User: A phenylalanine on a target loop has side chains from all three binder helices gathered around it. The target is dihydrofolate reductase from an Actinomycetota bacterium, and the binder is a 71-residue minibinder.

Target sequence: MKLSDIYDVNIILATDAKFGISLSGVIPWNISEDMQYFRVTTSTHGEDKQNILLMGRKTWEYMGRKSVLNGGRRILVITTHPERLPEGVLGARTVEEVGSILASLKDIHRVWVCGGRDIYNLFLSRGDYRMIYWNKIDADFGCDNRVFLMETAFICESSEFVVDKKTGKMVELLYYKTPVE

Starting binder: MSRRARAAADRRELLRLARVLIRLLFGSDSDGEAARRFSRYMTRRIRALADGKLDESIAELKRVIAQIAAP

Modelled complex:
Amino acid sequence: MKLSDIYDVNIILATDAKFGISLSGVIPWNISEDMQYFRVTTSTHGEDKQNILLMGRKTWEYMGRKSVLNGGRRILVITTHPERLPEGVLGARTVEEVGSILASLKDIHRVWVCGGRDIYNLFLSRGDYRMIYWNKIDADFGCDNRVFLMETAFICESSEFVVDKKTGKMVELLYYKTPVE
Amino acid sequence: MSRRARAAADRRELLRLARVLIRLLFGSDSDGEAARRFSRYMTRRIRALADGKLDESIAELKRVIAQIAAP
Repeated sequence: MKLSDIYDVNIILATDAKFGISLSGVIPWNISEDMQYFRVTTSTHGEDKQNILLMGRKTWEYMGRKSVLNGGRRILVITTHPERLPEGVLGARTVEEVGSILASLKDIHRVWVCGGRDIYNLFLSRGDYRMIYWNKIDADFGCDNRVFLMETAFICESSEFVVDKKTGKMVELLYYKTPVE
Repeated sequence: MSRRARAAADRRELLRLARVLIRLLFGSDSDGEAARRFSRYMTRRIRALADGKLDESIAELKRVIAQIAAP
């Protein structure tokens, strides 16, 4: 059974122009438009609801250091060692355990799959999502880690361009869904 | 050549391009679990494509392969 059969599961990611997501374990760009988009989008929920952020251990550690996770969102880390997580951070070893944890929570609005590469590919390969929120940064940052999405295989629900004032880089904000099967 | 035969040939070309892309994305790990998972994902997407999207998808994969391969 897929989580997206029960919950509004969405993939959210940013890539550079060559589908890169990181370089040597860190995000090599500092794009305010992308960071703000992530914060606003993942914090938006219905009345009396909560959002869940799903991520791998490395992504969680990286985001904590950048203070991106401030703002009251509930975090669920997929890790082989959930016992090592601090209080207040939920952990699961498998998608099945994620499902069990979600079933114990109340009033979930959306579940956001936030990376890294292995977590993105896990949900993509399972088809376990409803929508993809994809920020394409129109620059090459020399990444050594990539997530590929074949754009012609999706329906583009919306596409918008913004220019990051700090860096001058253009960011394409894409909102994709799969065709009905 | 019939429309059905053309579509089948185009899907075979897409699958060939997907294998090239997997080698570029995974390198020496192309026989590993992550690469096999990605291969299943690509196969699912290619099988689900409408026949009218096949030419466009071939062009997309060719562009991406060239783009990733460029220095």

How do they fit together?

Reply: That residue is the target's F148, surrounded by the binder's L21, F38, M42, L61 and V64. To one side, binder helix 2 lies against target L122, L124 and S125, while helix 3 runs from target T152 across to K18. All structures and binding outcomes here come from a model, with nothing measured.

User: Binder S57->Q: good idea or bad idea for binding?

Reply: Bad idea; predicted binding drops sharply. S57, in helix 3, hydrogen-bonds to target T152, and with glutamine the model cannot place the binder reliably. Glutamine can hydrogen-bond too, but its longer side chain probably overshoots a partner this close. The starting sequence remains the working design.

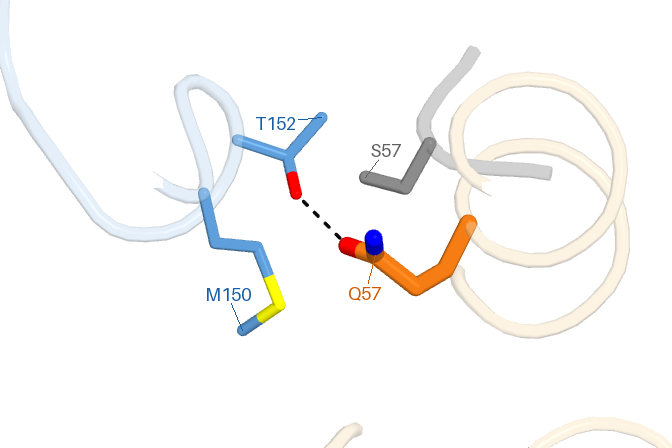
S57->Q near target M150 and T152, with the old side chain gray, the new one orange and target residues blue. The close-ups each come from a single predicted structure, whose polar contacts are dashed; only those that persist from model to model count as bonds in the text.

User: Would a variant with M42->Y and L61->W bind better or worse than the working design?

Reply: Far worse, by prediction, so neither mutation stays. M42 in helix 2 rests on target F148, and L61 in helix 3 touches F148 and M150. With both replaced, no dependable binding arrangement emerges. Rigid aromatic rings may crowd a space that aliphatic chains fill comfortably, though either mutation could be responsible.

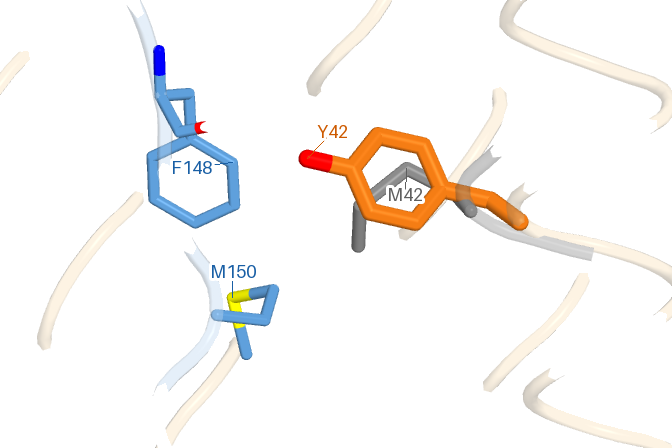
M42->Y beside target F148 and M150.

User: What's the effect of F38->K on binding?

Reply: Negative, and strongly so in the model. The binder's F38 reaches from helix 2 to meet target F148, whereas the lysine variant has no well-defined position on the target. Lysine removes an aromatic surface and likely puts a charge where water cannot easily reach it. F38 stays.

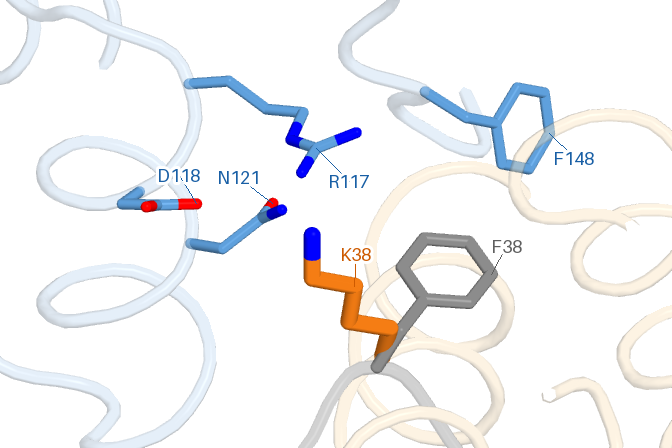
F38->K laid onto the earlier design's pose, with target R117, D118, N121 and F148.

User: Is L49->Q with V64->F a good idea?

Reply: No; expected binding falls steeply, and the pair is dropped. L49, in a binder loop, touches target A153, and V64 in helix 3 sits against target F19 and F148. The variant yields no trustworthy complex. Glutamine makes a nonpolar contact polar, and phenylalanine may be too large beside the target's rings, but their effects can't be separated.

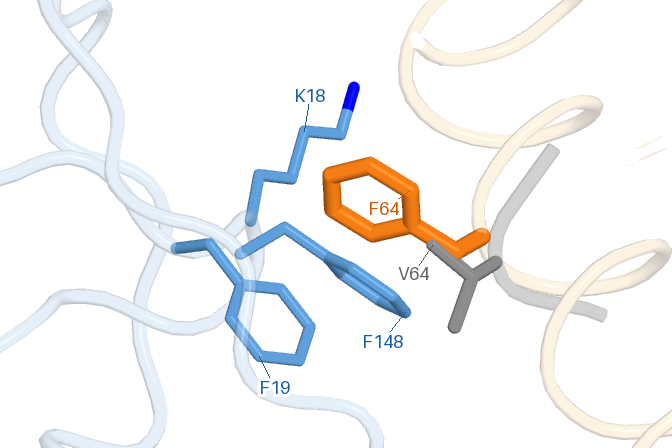
V64->F next to target K18, F19 and F148.

User: Does E60->D bind better or worse than the working design?

Reply: Much worse, the model predicts. E60 in helix 3 lies along target M150, E151 and T152, hydrogen-bonding to the backbone of E151 and T152 and to the T152 side chain, despite E151's like charge nearby. With aspartate, the binder's placement becomes uncertain. The charge is unchanged, which suggests that glutamate's extra carbon is needed to reach those partners. E60 is retained.

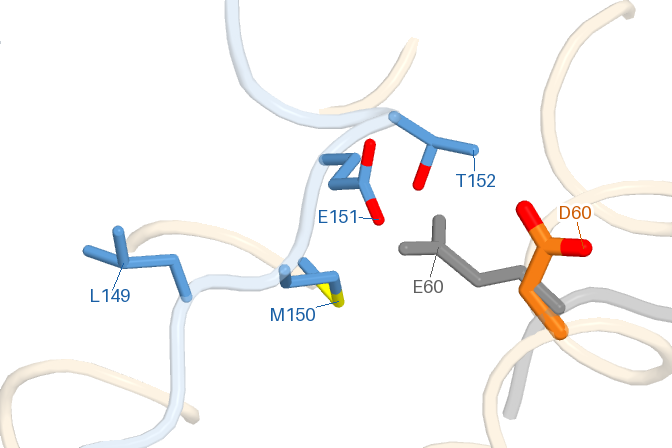
E60->D alongside target L149, M150, E151 and T152.

User: What do Q67->E and A70->D do together?

Reply: Neutral; predicted binding holds about steady. Near the binder's C-terminus, Q67 hydrogen-bonds to the backbone of target A17, and both Q67 and A70 use their own backbones to bond with target K18. The acidic replacements only graze K18, forming no salt bridge, and binder R37 loses touch with target S125. This edge seems forgiving, but the working design is unchanged.

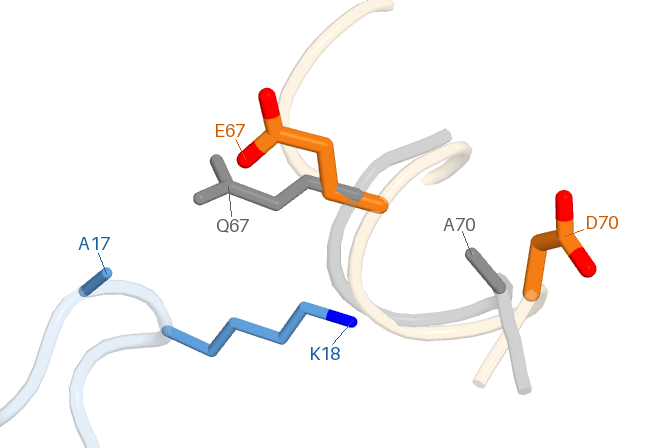
Q67->E and A70->D near target A17 and K18.

User: Good idea or bad idea: L21->N?

Reply: Bad idea, with a large predicted loss. L21 extends from helix 1 onto target F148, and with asparagine the model finds no convincing way to dock the binder. A small polar amide is probably a poor substitute for leucine against that ring, and may also loosen the binder's own core. L21 remains.

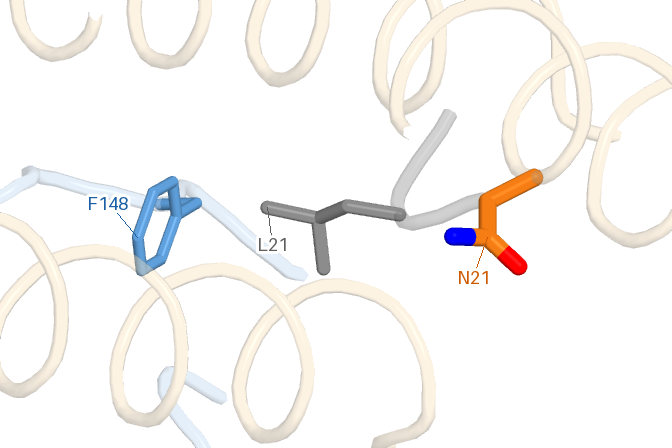
L21->N laid onto the earlier design's pose, beside target F148.

User: Would the A34->S variant bind better or worse?

Reply: Better, according to the prediction. A34 in helix 2 has no consistent contact with the target. Serine nestles against target D118 and hydrogen-bonds to both D118 and N121, so its hydroxyl appears to find polar partners with little added bulk. Elsewhere, binder D29 gains a salt bridge to target R117, and M42 reaches target M150. This becomes the working design.

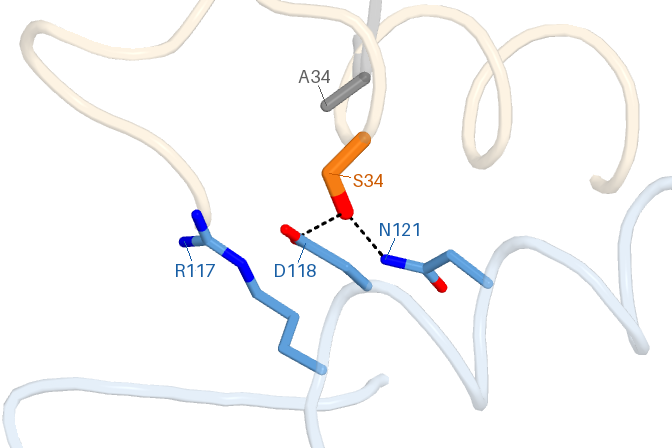
A34->S facing target R117, D118 and N121.

User: What's the effect of I46->M plus L49->Y?

Reply: Strongly negative in the model, so both are discarded. I46 in helix 2 just brushes target M150, and methionine makes no lasting contact. Tyrosine at 49 keeps target A153 and adds P179, but other interactions disappear: binder S34 with target N121, R45's salt bridge with target E181, and E56 with target T152. The pair may shift the binder, costing more than the new contact offers.

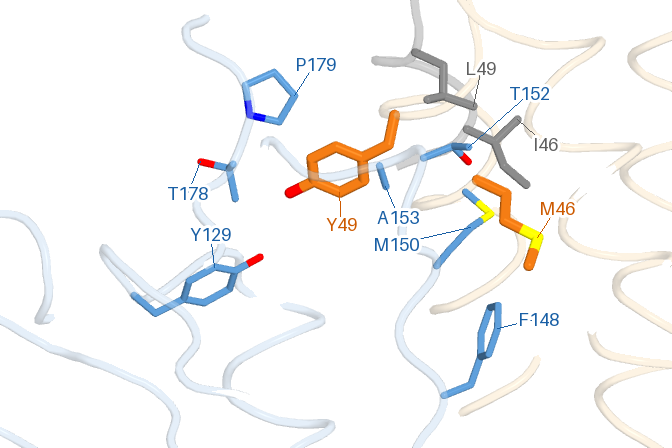
L49->Y and I46->M among target Y129, F148, M150, T152, A153, T178 and P179.

User: How about L25->M with R37->Q, good idea or bad?

Reply: Good idea; predicted affinity rises. In helix 1, L25 touches target R146 and F148, and methionine keeps both while adding V147. In helix 2, R37 rests on target L122 and S125, whereas glutamine lies against N121 and L122 and hydrogen-bonds to the L122 backbone. A flexible nonpolar chain and a shorter neutral amide may each fit more closely, but neither can be credited alone. Both join the working design.

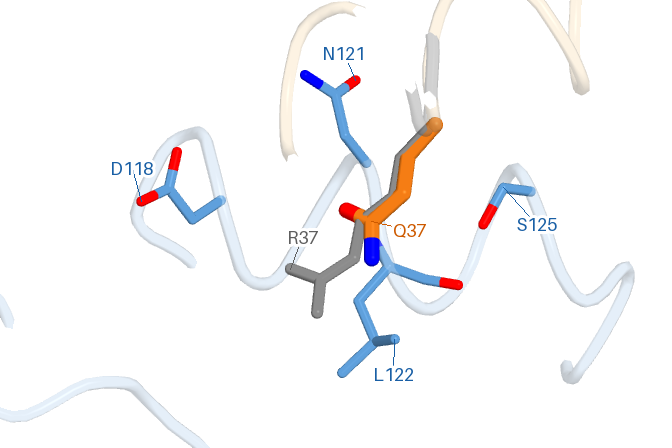
R37->Q near target D118, N121, L122 and S125.

User: Would F26->Q with M42->W bind better or worse than that?

Reply: Far worse, as modelled. F26 in helix 1 leans on target R117, which glutamine hardly reaches. Tryptophan at 42 extends beyond target F148 to L149, M150, A153 and F154, and binder M25 picks up F19. However, Q37 loses its bond to the L122 backbone, binder R44 its salt bridge to E181, and binder I68 its contact with R146. Both variants with an aromatic at 42 fare badly, hinting at crowding, though each carries another mutation. F26 and M42 stay.

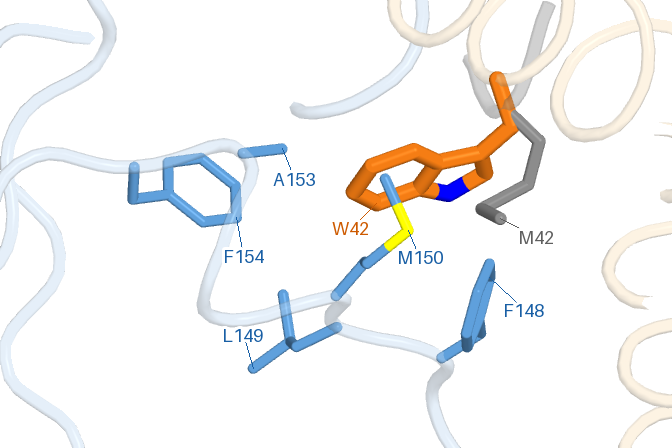
M42->W against target F148, L149, M150, A153 and F154.

User: And the effect of V64->A?

Reply: Positive, by prediction. Alanine touches target F19 and F148 just as valine does, and binder I68 now reaches F19 too, although Q67 gives up its bond to the A17 backbone. A smaller side chain may let helix 3 settle closer to the rings, which also fits the poor result of the variant containing V64->F. The working design takes A64.

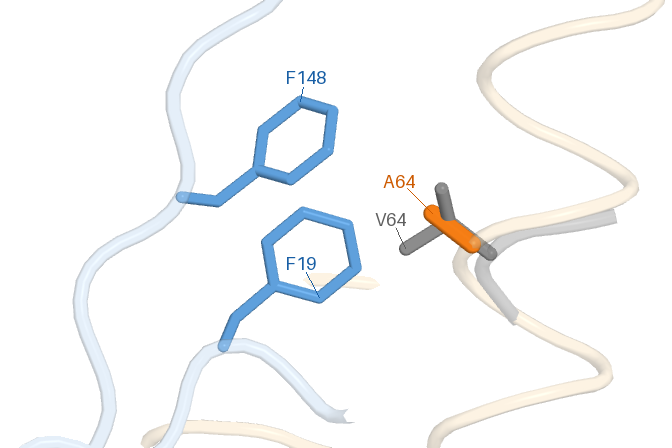
V64->A beside target F19 and F148.

User: Is S34->Y a good idea or a bad one?

Reply: A bad one; computed binding drops a long way. Tyrosine still touches target D118 but loses serine's hydrogen bonds to D118 and N121. The salt bridge from D29 to R117 goes too, as do Q37's contacts with N121 and S125. Given that serine beats both alanine and tyrosine, this spot seems to want a hydroxyl close to the backbone. S34 is kept.

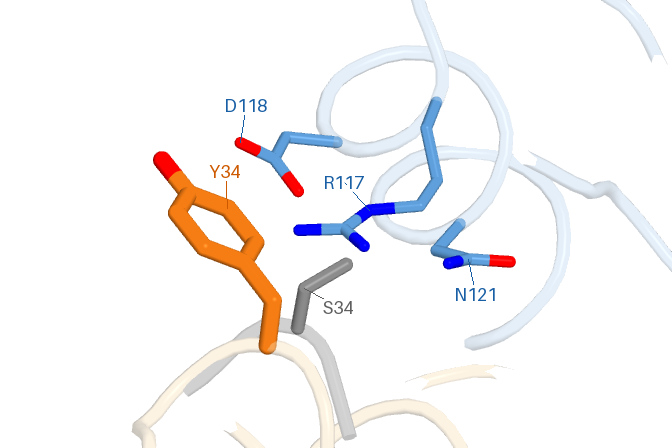
S34->Y with target R117, D118 and N121.

User: Better or worse with D29->W and E60->N?

Reply: Much worse in the prediction, and neither is adopted. D29, in a binder loop, pairs with target R117, while E60 bonds to target E151 and T152. The variant has no reliable bound arrangement. Tryptophan cannot form the salt bridge, and asparagine shares aspartate's short reach, so either or both could explain the loss.

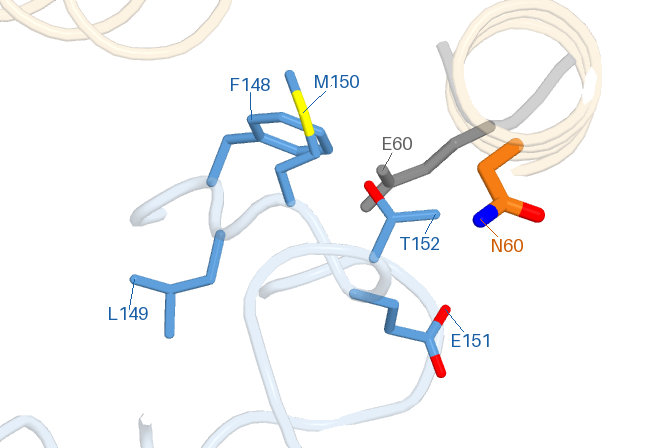
E60->N near target F148, L149, M150, E151 and T152.

User: What's the effect of E60->R?

Reply: Negative; binding is predicted to weaken. Arginine turns the like-charge encounter with target E151 into a salt bridge, but forfeits glutamate's hydrogen bonds to E151 and T152. Binder L49 gains M150 and T152, while L61 loses M150, I68 loses F19, and A70 loses its bond to K18. Glutamate's fit to the target backbone apparently matters more than matching the neighbouring charge, so E60 stays.

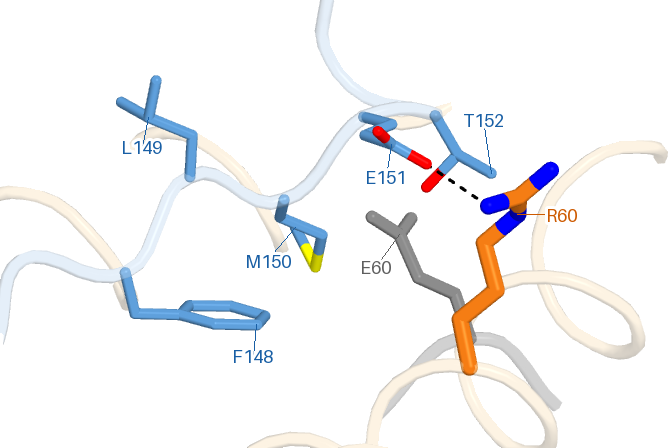
E60->R beside target F148, L149, M150, E151 and T152.

User: Which design comes out best, and what does this target want?

Reply: The best carries L25->M, A34->S, R37->Q and V64->A. It is predicted to bind far better than the start, with a confidently modelled interface.

Final binder: MSRRARAAADRRELLRLARVLIRLMFGSDSDGESARQFSRYMTRRIRALADGKLDESIAELKRAIAQIAAP

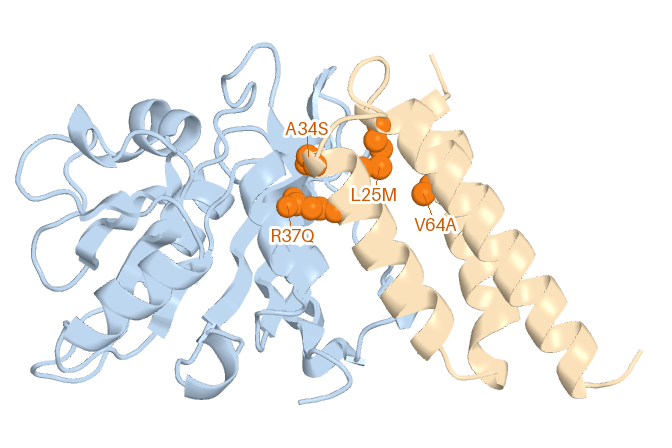
The whole final complex, with the target pale blue, the binder pale orange and side chains that differ from the start as orange spheres.

The predictions favor a close-fitting nonpolar ring of binder residues around target F148: L21, M25, F38, M42 and L61, with a small alanine at 64, where target F19 adjoins. On the flanks they favor precisely sized polar groups: serine at 34 for target D118 and N121, serine at 57 for T152, and glutamate at 60 for the E151 and T152 backbone. The best design also has Q37 along the target helix and F26 and D29 at R117, though these are only varied in pairs. Positions 67 and 70 look tolerant.

The predictions argue against polar or charged side chains at 21 and 38, bulk at 34, a longer chain at 57, and shortening or reversing the charge at 60. With less certainty, they also discourage large aromatics at 42, 49, 61 and 64. A residue that touches more of this target can still accompany weaker predicted binding when contacts elsewhere are lost.